# Mutating a minibinder against a Rap1a/Tai family immunity protein

The starting design was a helical minibinder of 70 residues, modelled against a Rap1a/Tai family immunity protein from the Burkholderia cepacia complex.

Target sequence: MKRLLVSAMTATVCAQALAADGNELYGWLTSADPMTQMRALGYVQGVLDQDHFSGEAEKFLVAKGAPASPMKHVCRPNGQTGQQIVDIVRRELEQHPEDRTEPGAQIVWSAFVTAFPCRS

Starting design: SPFALLSKRRLIRVMEVPVEHLRESGRDPELLRRAEAILDRLERDPDDDPADRREGADIVQAIFRVLESD

Modelled complex:
């Protein structure tokens, strides 16, 4: 049965190194299951929390003499709800289905940094 | 520019928002003209030209600098 060995040797082509892409995130965001919806919220909030921490850490390092980074960070207004945050990401993925193969963290960051840039 | 890490397709989508903000602001007509030109070139060219992608990424960065300044 030599043909079975050839079929079995077809490896999974894409190793997802770490994180969900936009397809997985969109699937979570549009699920009818409340637990899956909470997974989406946790993912998006996690990306935004890491961006906030990175921005604060960068300010601290610059204050201690490190050179300024060209990195742009998100400056969300106070009082955004989890639902508003999720809705922004869902709309982005709905309007641009061709972008769903991009990393989820990249989609979240780039959507929010353009919508809520920091003022100098 | 951190926007250089985006794919061409994603860069085009991300550029649309700051370009519109710059247009509405009226603050830098020359930068706006350059931004519109590179965006049109990225949209029309089927190839992924790294130099064009780098220019687009640098222009997005420049737009943010203009919009962030008083």
């Amino acid at each position: 049965m030599k043909r079975l060995l050839v079929s079995a040797m077809t490896a999974t082509v894409c190793a997802q190194a770490l994180a969900a892409d936009g397809n997985e995130l969109y699937g979570w965001l549009t699920s009818a299951d409340p637990m899956t919806q909470m997974r989406a919220l946790g993912y998006v909030q996690g990306v935004l929390d890491q961006d906030h921490f990175s921005g604060e850490a960068e300010k601290f390092l610059v204050a201690k003499g490190a050179p300024a980074s060209p990195m742009k960070h998100v400056c969300r207004p106070n009082g955004q709800t989890g639902q508003q945050i999720v809705d922004i990401v869902r709309r982005e993925l709905e309007q641009h289905p061709e972008d769903r193969t991009e990393p989820g963290a990249q989609i979240v960051w780039s959507a929010f940094v353009t919508a809520f840039p920091c003022r100098s | 520019s951190p926007f250089a890490l985006l794919s061409k397709r994603r860069l085009i989508r991300v550029m649309e928002v700051p370009v519109e903000h710059l247009r509405e602001s009226g603050r830098d007509p020359e930068l706006l003209r350059r931004a519109e030109a590179i965006l049109d070139r990225l949209e029309r060219d089927p190839d992924d030209d790294p130099a064009d992608r780098r220019e687009g990424a640098d222009i997005v960065q420049a737009i943010f600098r203009v919009l962030e300044s008083d």

All structures and effects on binding here were computed, not measured, and reflect how a structure prediction model judged the interface.

The binder's opening loop laid F3 against target W109 and V113. In helix 1, binder R10 and R13 paired with an acidic patch formed by target E92, E98 and D99, while binder V14, V17 and P18 gathered around target T114. Helix 3 reached target P70, K72, P117 and S120.

## Trial 1: I to L at position 59

Binder I59, in helix 3, had no lasting contact with the target. Predicted binding was about the same with leucine, so the starting design remained the running best. The variant could not be placed reliably, leaving no contacts to interpret.

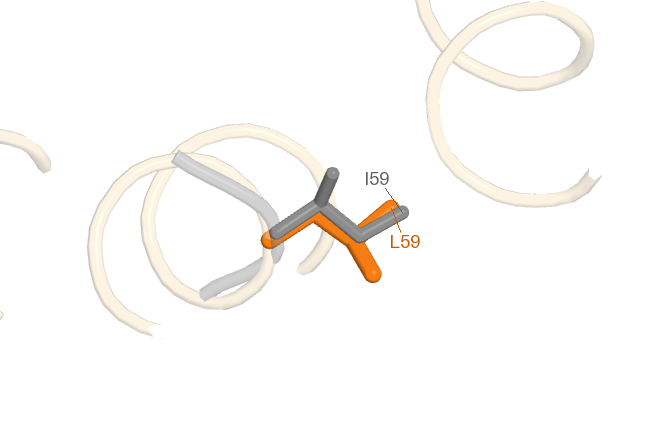
I to L at position 59, with the old side chain gray and the new one orange; target residues, otherwise blue, are too distant to appear. In every panel, a dashed line is a polar contact in that particular model; the text counts only contacts that most of the models share.

## Trial 2: V to I at position 14

Binder V14, in helix 1, rested against target T114. The predicted effect was neutral, and the mutation was not kept. Isoleucine met the same residue, suggesting that its extra carbon added little.

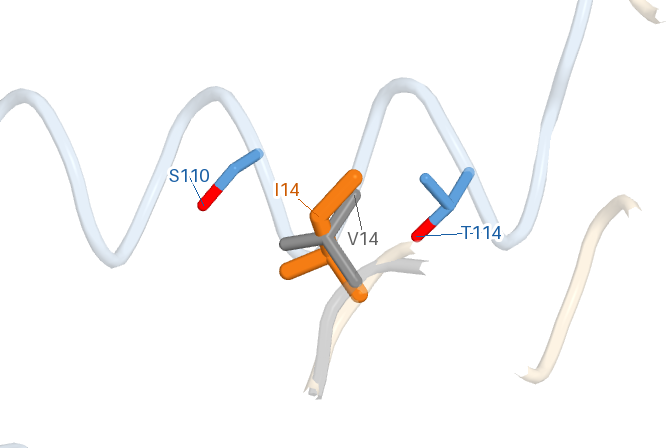
V to I at position 14, beside target S110 and T114.

## Trial 3: S to N at position 7, R to S at 13, L to Y at 67, E to Y at 68

Binder S7 hydrogen-bonded to target E102, and binder R13 engaged target H96 and E98. In helix 3, L67 grazed target R119, while E68 bonded to target K72 and S120. The variant was predicted to bind worse and was dropped. Its placement was uncertain; removing the salt bridges of binder R13 and E68 may have mattered, but no mutation was isolated.

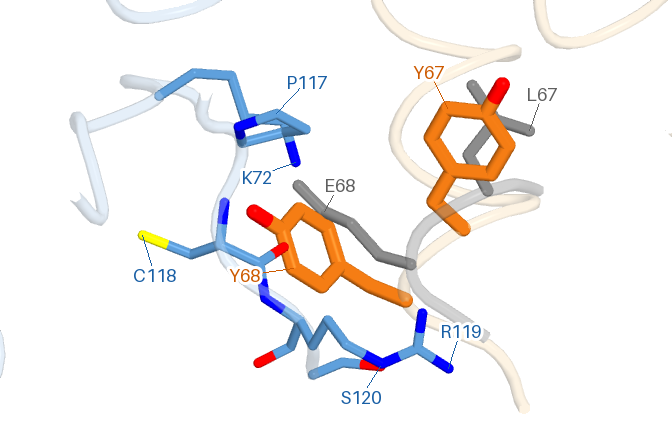
E to Y at position 68 and L to Y at 67, overlaid on the earlier pose near target K72, R119 and S120.

## Trial 4: P to I at position 2, L to T at 6

In the binder's opening loop, P2 touched target P70 and M71, and L6 touched target Q106. The predicted effect was negative, and neither mutation was kept. No dependable pose emerged, though losing proline's rigidity or leucine's nonpolar bulk could have loosened the loop.

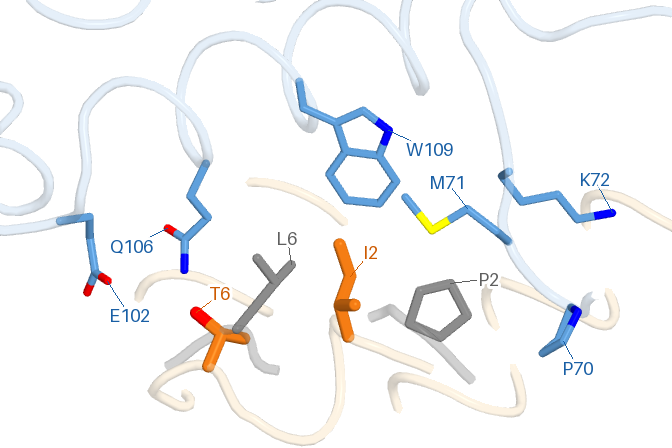
P to I at position 2 and L to T at 6, overlaid on the earlier pose near target P70, M71 and Q106.

## Trial 5: V to P at position 17

Binder V17, in helix 1, leaned on target T114. By the model, the variant was about as likely to bind, and valine stayed. Proline usually strains a helix, and with the pose unresolved, this tolerance went unexplained.

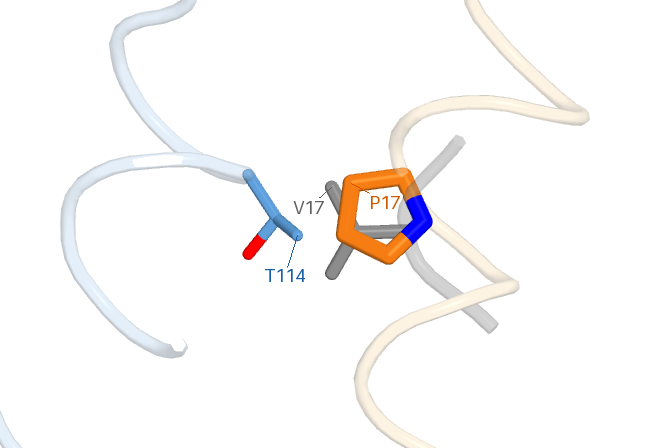
V to P at position 17, beside target T114.

## Trial 6: R to F at position 10, V to I at 14, E to D at 68, D to T at 70

Binder R10 formed salt bridges with target E92 and D99. Binder V14 met target T114, binder E68 met target K72 and S120, and binder D70 had no regular partner. The combination was predicted to bind worse and was discarded. It had no reliable pose. Since the mutation at 14 was neutral alone, suspicion fell on the others, especially the loss of arginine's charge.

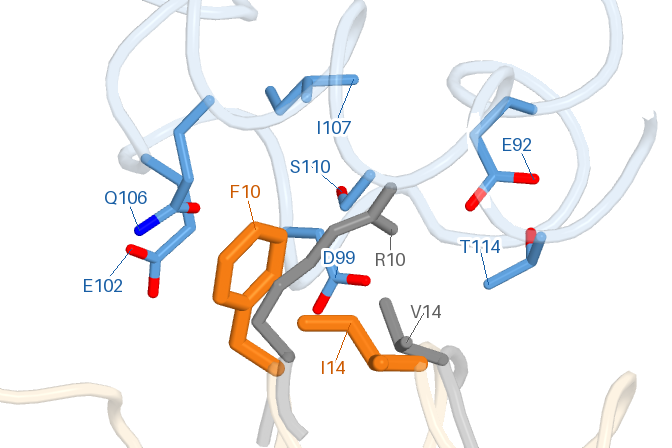
R to F at position 10 and V to I at 14, overlaid on the earlier pose near target E92, D99 and T114.

## Trial 7: F to G at position 3

The ring of binder F3 lay against target W109 and V113. Glycine made binding less likely, by the model, so phenylalanine stayed. The variant's position was unclear, but removing the side chain probably uncovered this hydrophobic patch.

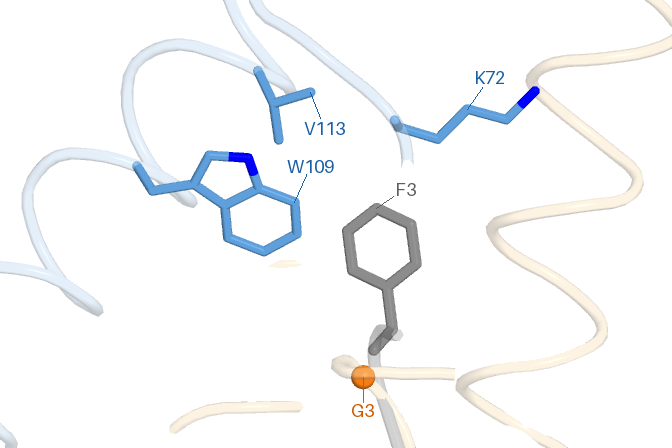
F to G at position 3, overlaid on the earlier pose near target W109 and V113.

## Trial 8: R to I at position 10

Besides its salt bridges, binder R10 hydrogen-bonded to target S110 and the backbone of target I107. Isoleucine had a negative predicted effect and was rejected. Although no firm pose was found, a short nonpolar side chain cannot supply these interactions, which likely explains the decline.

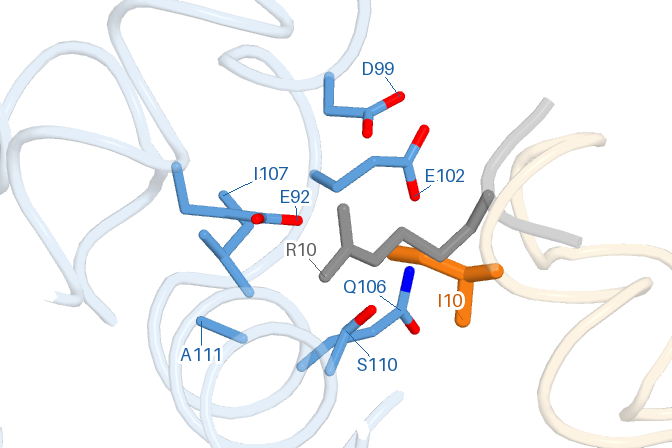
R to I at position 10, among target E92, D99, I107 and S110.

## Trial 9: H to R at position 21, D to G at 47, D to E at 58, L to M at 67

Binder H21, in helix 1, only brushed target T114, as binder L67 did target R119. Binder D47, in a loop, and D58, in helix 3, had no persistent target contacts. This variant was predicted to bind better and became the running best.

Binder R21 hydrogen-bonded to the backbone of target T114 and A115. The other new residues held no stable contacts, and binder E68 lost a backbone hydrogen bond to target S120. Arginine's longer reach is a plausible cause of the gain, though it was not tested alone.

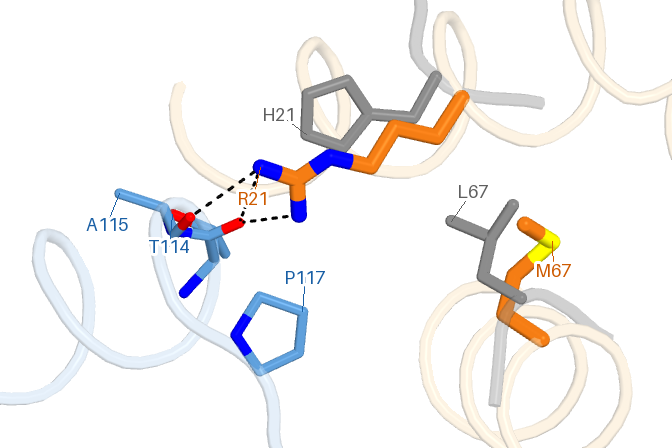
H to R at position 21 and L to M at 67, with target T114, A115 and P117.

## Trial 10: E to D at position 68

Binder E68, in helix 3, formed a salt bridge with target K72. Predicted binding hardly changed, and glutamate stayed. Aspartate kept the bridge and added hydrogen bonds to target R119 and S120, gains perhaps offset by packing lost at binder F3 and F64.

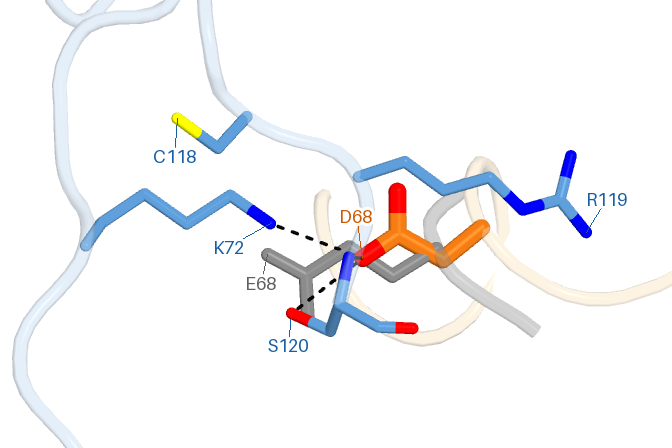
E to D at position 68, near target K72, R119 and S120.

## Trial 11: P to V at position 2, R to K at 9, E to R at 24, G to D at 47

Binder P2 touched target M71, while binder R9 hydrogen-bonded to target E98 and T101 and paired with target E102. Binder E24 and G47 lacked steady partners. The predicted effect was strongly negative, and the set was dropped. No trustworthy pose resulted. Lysine retains arginine's charge but has less hydrogen-bonding capacity, one possible cause among several.

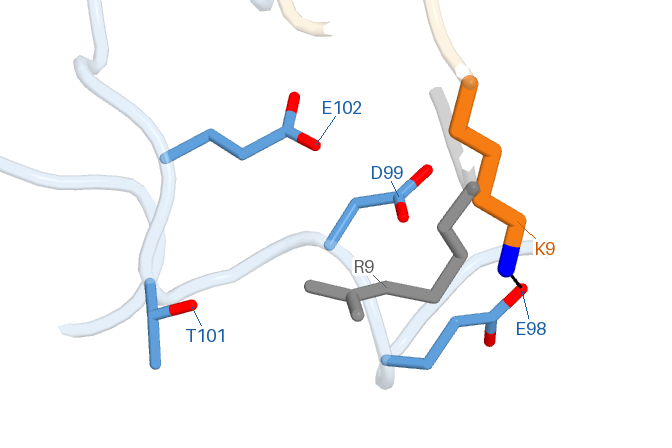
R to K at position 9, near target E98, T101 and E102.

## Trial 12: P to H at position 18

Binder P18, within helix 1, sat against target T114. With histidine, the design was predicted to bind far better and became the running best.

Binder H18 hydrogen-bonded to the backbone of target V113 and nestled against target V113 and P117. The binder's opening loop gained contacts with target H73 and W109 while losing those with M71 and K72. Histidine probably helped by combining a flat packing surface with a hydrogen-bond donor, and removing proline may also have relaxed the helix.

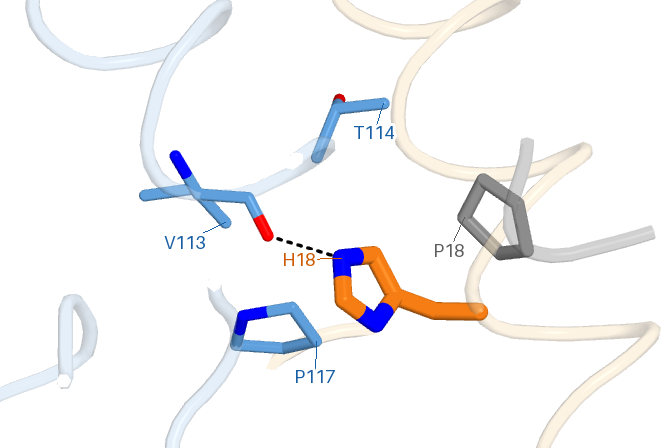
P to H at position 18, beside target V113, T114 and P117.

## Trial 13: V to P at position 14

Binder V14 now rested on target S110. By the model, proline made binding far less likely, and it was rejected. It touched target V113 instead, and the pose shifted, moving binder R9 from target E98 toward E92 and H96. Since isoleucine had been tolerated, backbone distortion seems a likelier cause than size.

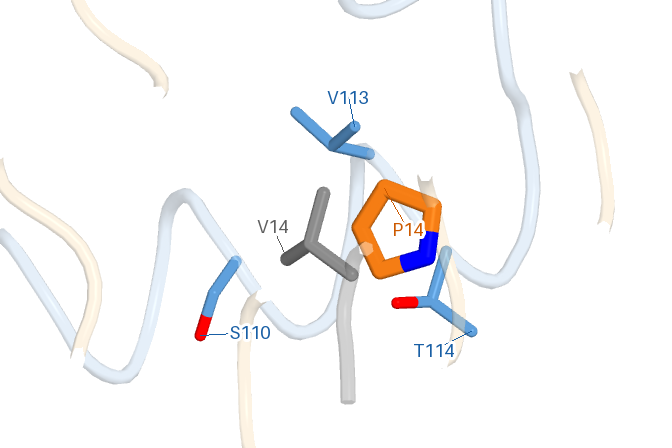
V to P at position 14, near target S110, V113 and T114.

## Trial 14: L to E at position 6, S to D at 7, R to Y at 10, F to L at 64

Binder L6 touched target Q106, W109 and S110, while binder S7 and R10 bonded to the target's acidic residues. Binder F64 lay among target P70, H73, V113 and P117. The variant was predicted to bind far worse and was discarded. It could not be placed with confidence. Adding negative charge near an acidic surface, while removing arginine, may have caused repulsion, but the individual effects were inseparable.

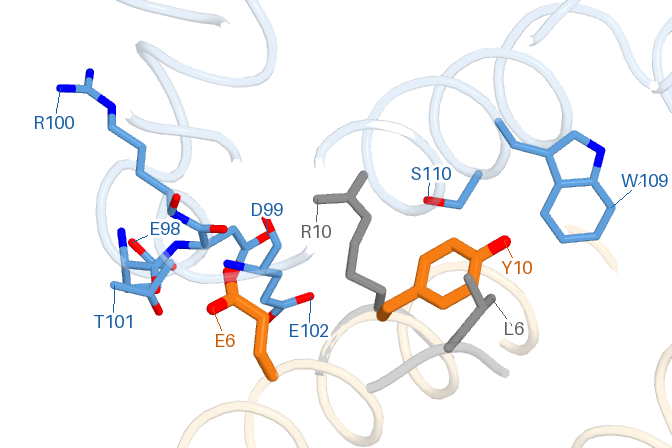
R to Y at position 10 and L to E at 6, overlaid on the earlier pose near target D99, E102 and W109.

## Trial 15: Q to I at position 61

Binder Q61, in helix 3, hydrogen-bonded to target H73 and the backbone of target P70. The predicted effect was strongly negative, so glutamine stayed. Isoleucine merely touched target H73, and binder H18 lost its hydrogen bond to target V113. Glutamine's amide probably helped align the wider interface.

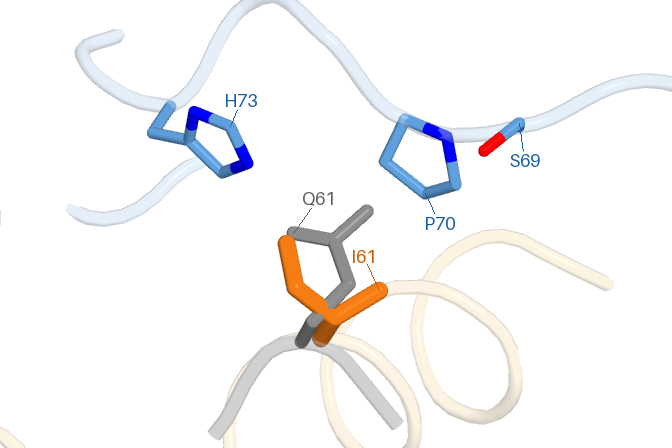
Q to I at position 61, near target S69, P70 and H73.

## Trial 16: L to G at position 5, E to L at 68

Binder L5, in the opening loop, hydrogen-bonded through its backbone to target Q106. Binder E68 now lay against target P70 and R119, without its earlier salt bridge. The predicted effect was positive, and the pair entered the running best.

Glycine preserved the backbone bond, while leucine kept glutamate's contacts and added target C118. A nonpolar side chain may have suited this packing role better, although either mutation could have contributed. The gain came despite binder R21 approaching the similarly charged target R119.

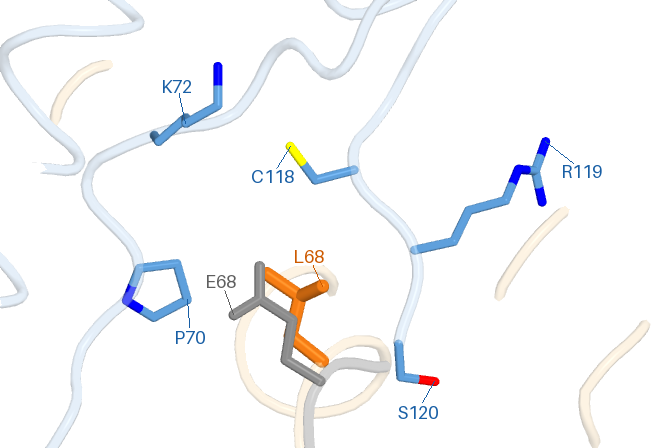
E to L at position 68, near target P70, C118 and R119.

## Trial 17: Q to M at position 61, M to Q at 67

Binder Q61 still bonded to target P70 and H73, and the backbone of binder M67 bonded to target S120. By the model, this variant was far less likely to bind, and it was dropped. Binder M61 touched target P70 and binder Q67 touched target S120, both without hydrogen bonds. Binder H18 again lost its bond to target V113, pointing to the missing amide at 61 as a likely cause.

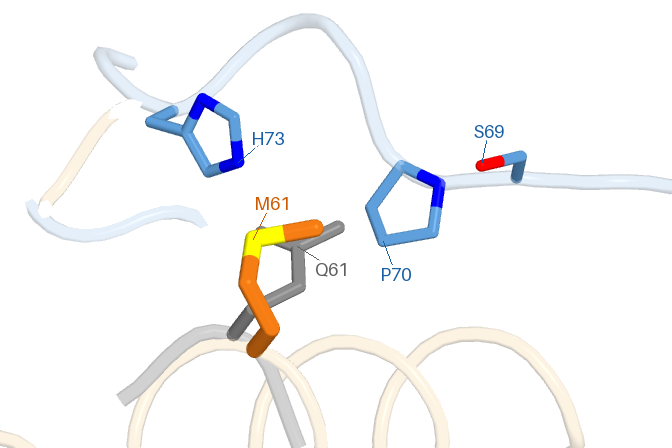
Q to M at position 61, near target S69, P70 and H73.

## Trial 18: F to P at position 3

Binder F3 now spanned target H73, W109 and V113. The proline variant was predicted to bind far worse and was not kept. Proline reached only target W109, and binder P2, L6 and R10 also lost contacts. As with glycine, a smaller residue apparently could not anchor the loop.

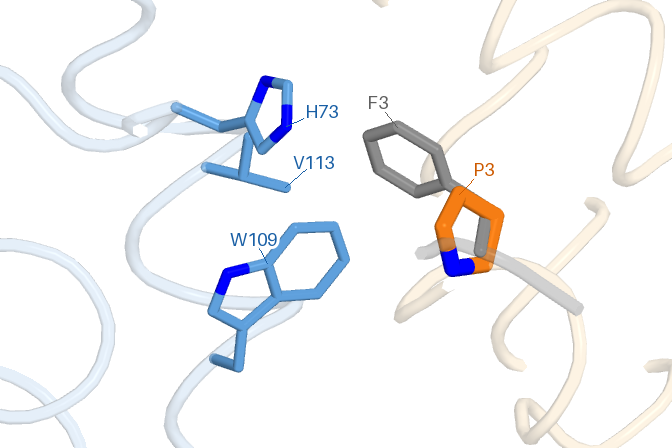
F to P at position 3, beside target H73, W109 and V113.

## The final design

The overall best came from trial 16 and was predicted to bind far better than the start, with a confidently modelled interface. It carried L to G at position 5, P to H at 18, H to R at 21, D to G at 47, D to E at 58, L to M at 67 and E to L at 68.

Final sequence: SPFAGLSKRRLIRVMEVHVERLRESGRDPELLRRAEAILDRLERDPGDDPADRREGAEIVQAIFRVMLSD

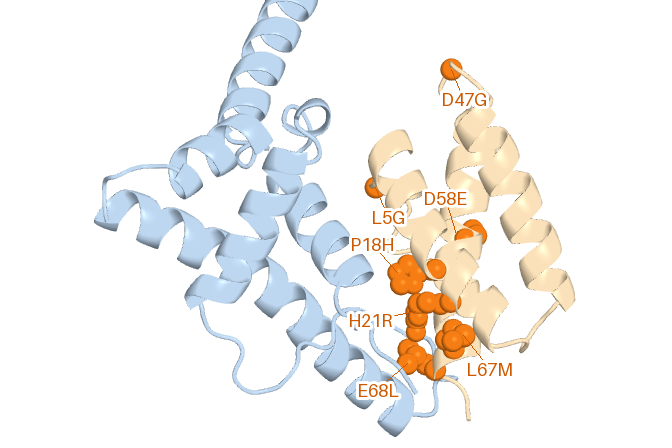
The final complex, with the target pale blue, the binder pale orange and side chains that differ from the start as orange spheres.

## What this target wants from a binder

The predictions favor a large hydrophobic ring at binder position 3, covering target H73, W109 and V113. They also favor arginines at binder positions 9, 10 and 13, facing target E92, E98, D99 and E102, although only position 10 was tested alone.

Hydrogen bonds to the target's backbone recur in the preferred designs: binder H18 reaches target V113, and binder Q61 reaches target P70. Binder R21 and nonpolar residues at 6, 64 and 68 also support the modelled interface, with less certain individual contributions.

The predictions argue against shrinking binder F3, putting proline at 14, or replacing binder R10 or Q61 with nonpolar residues. More tentatively, they discourage negative charge facing the target's acidic patch.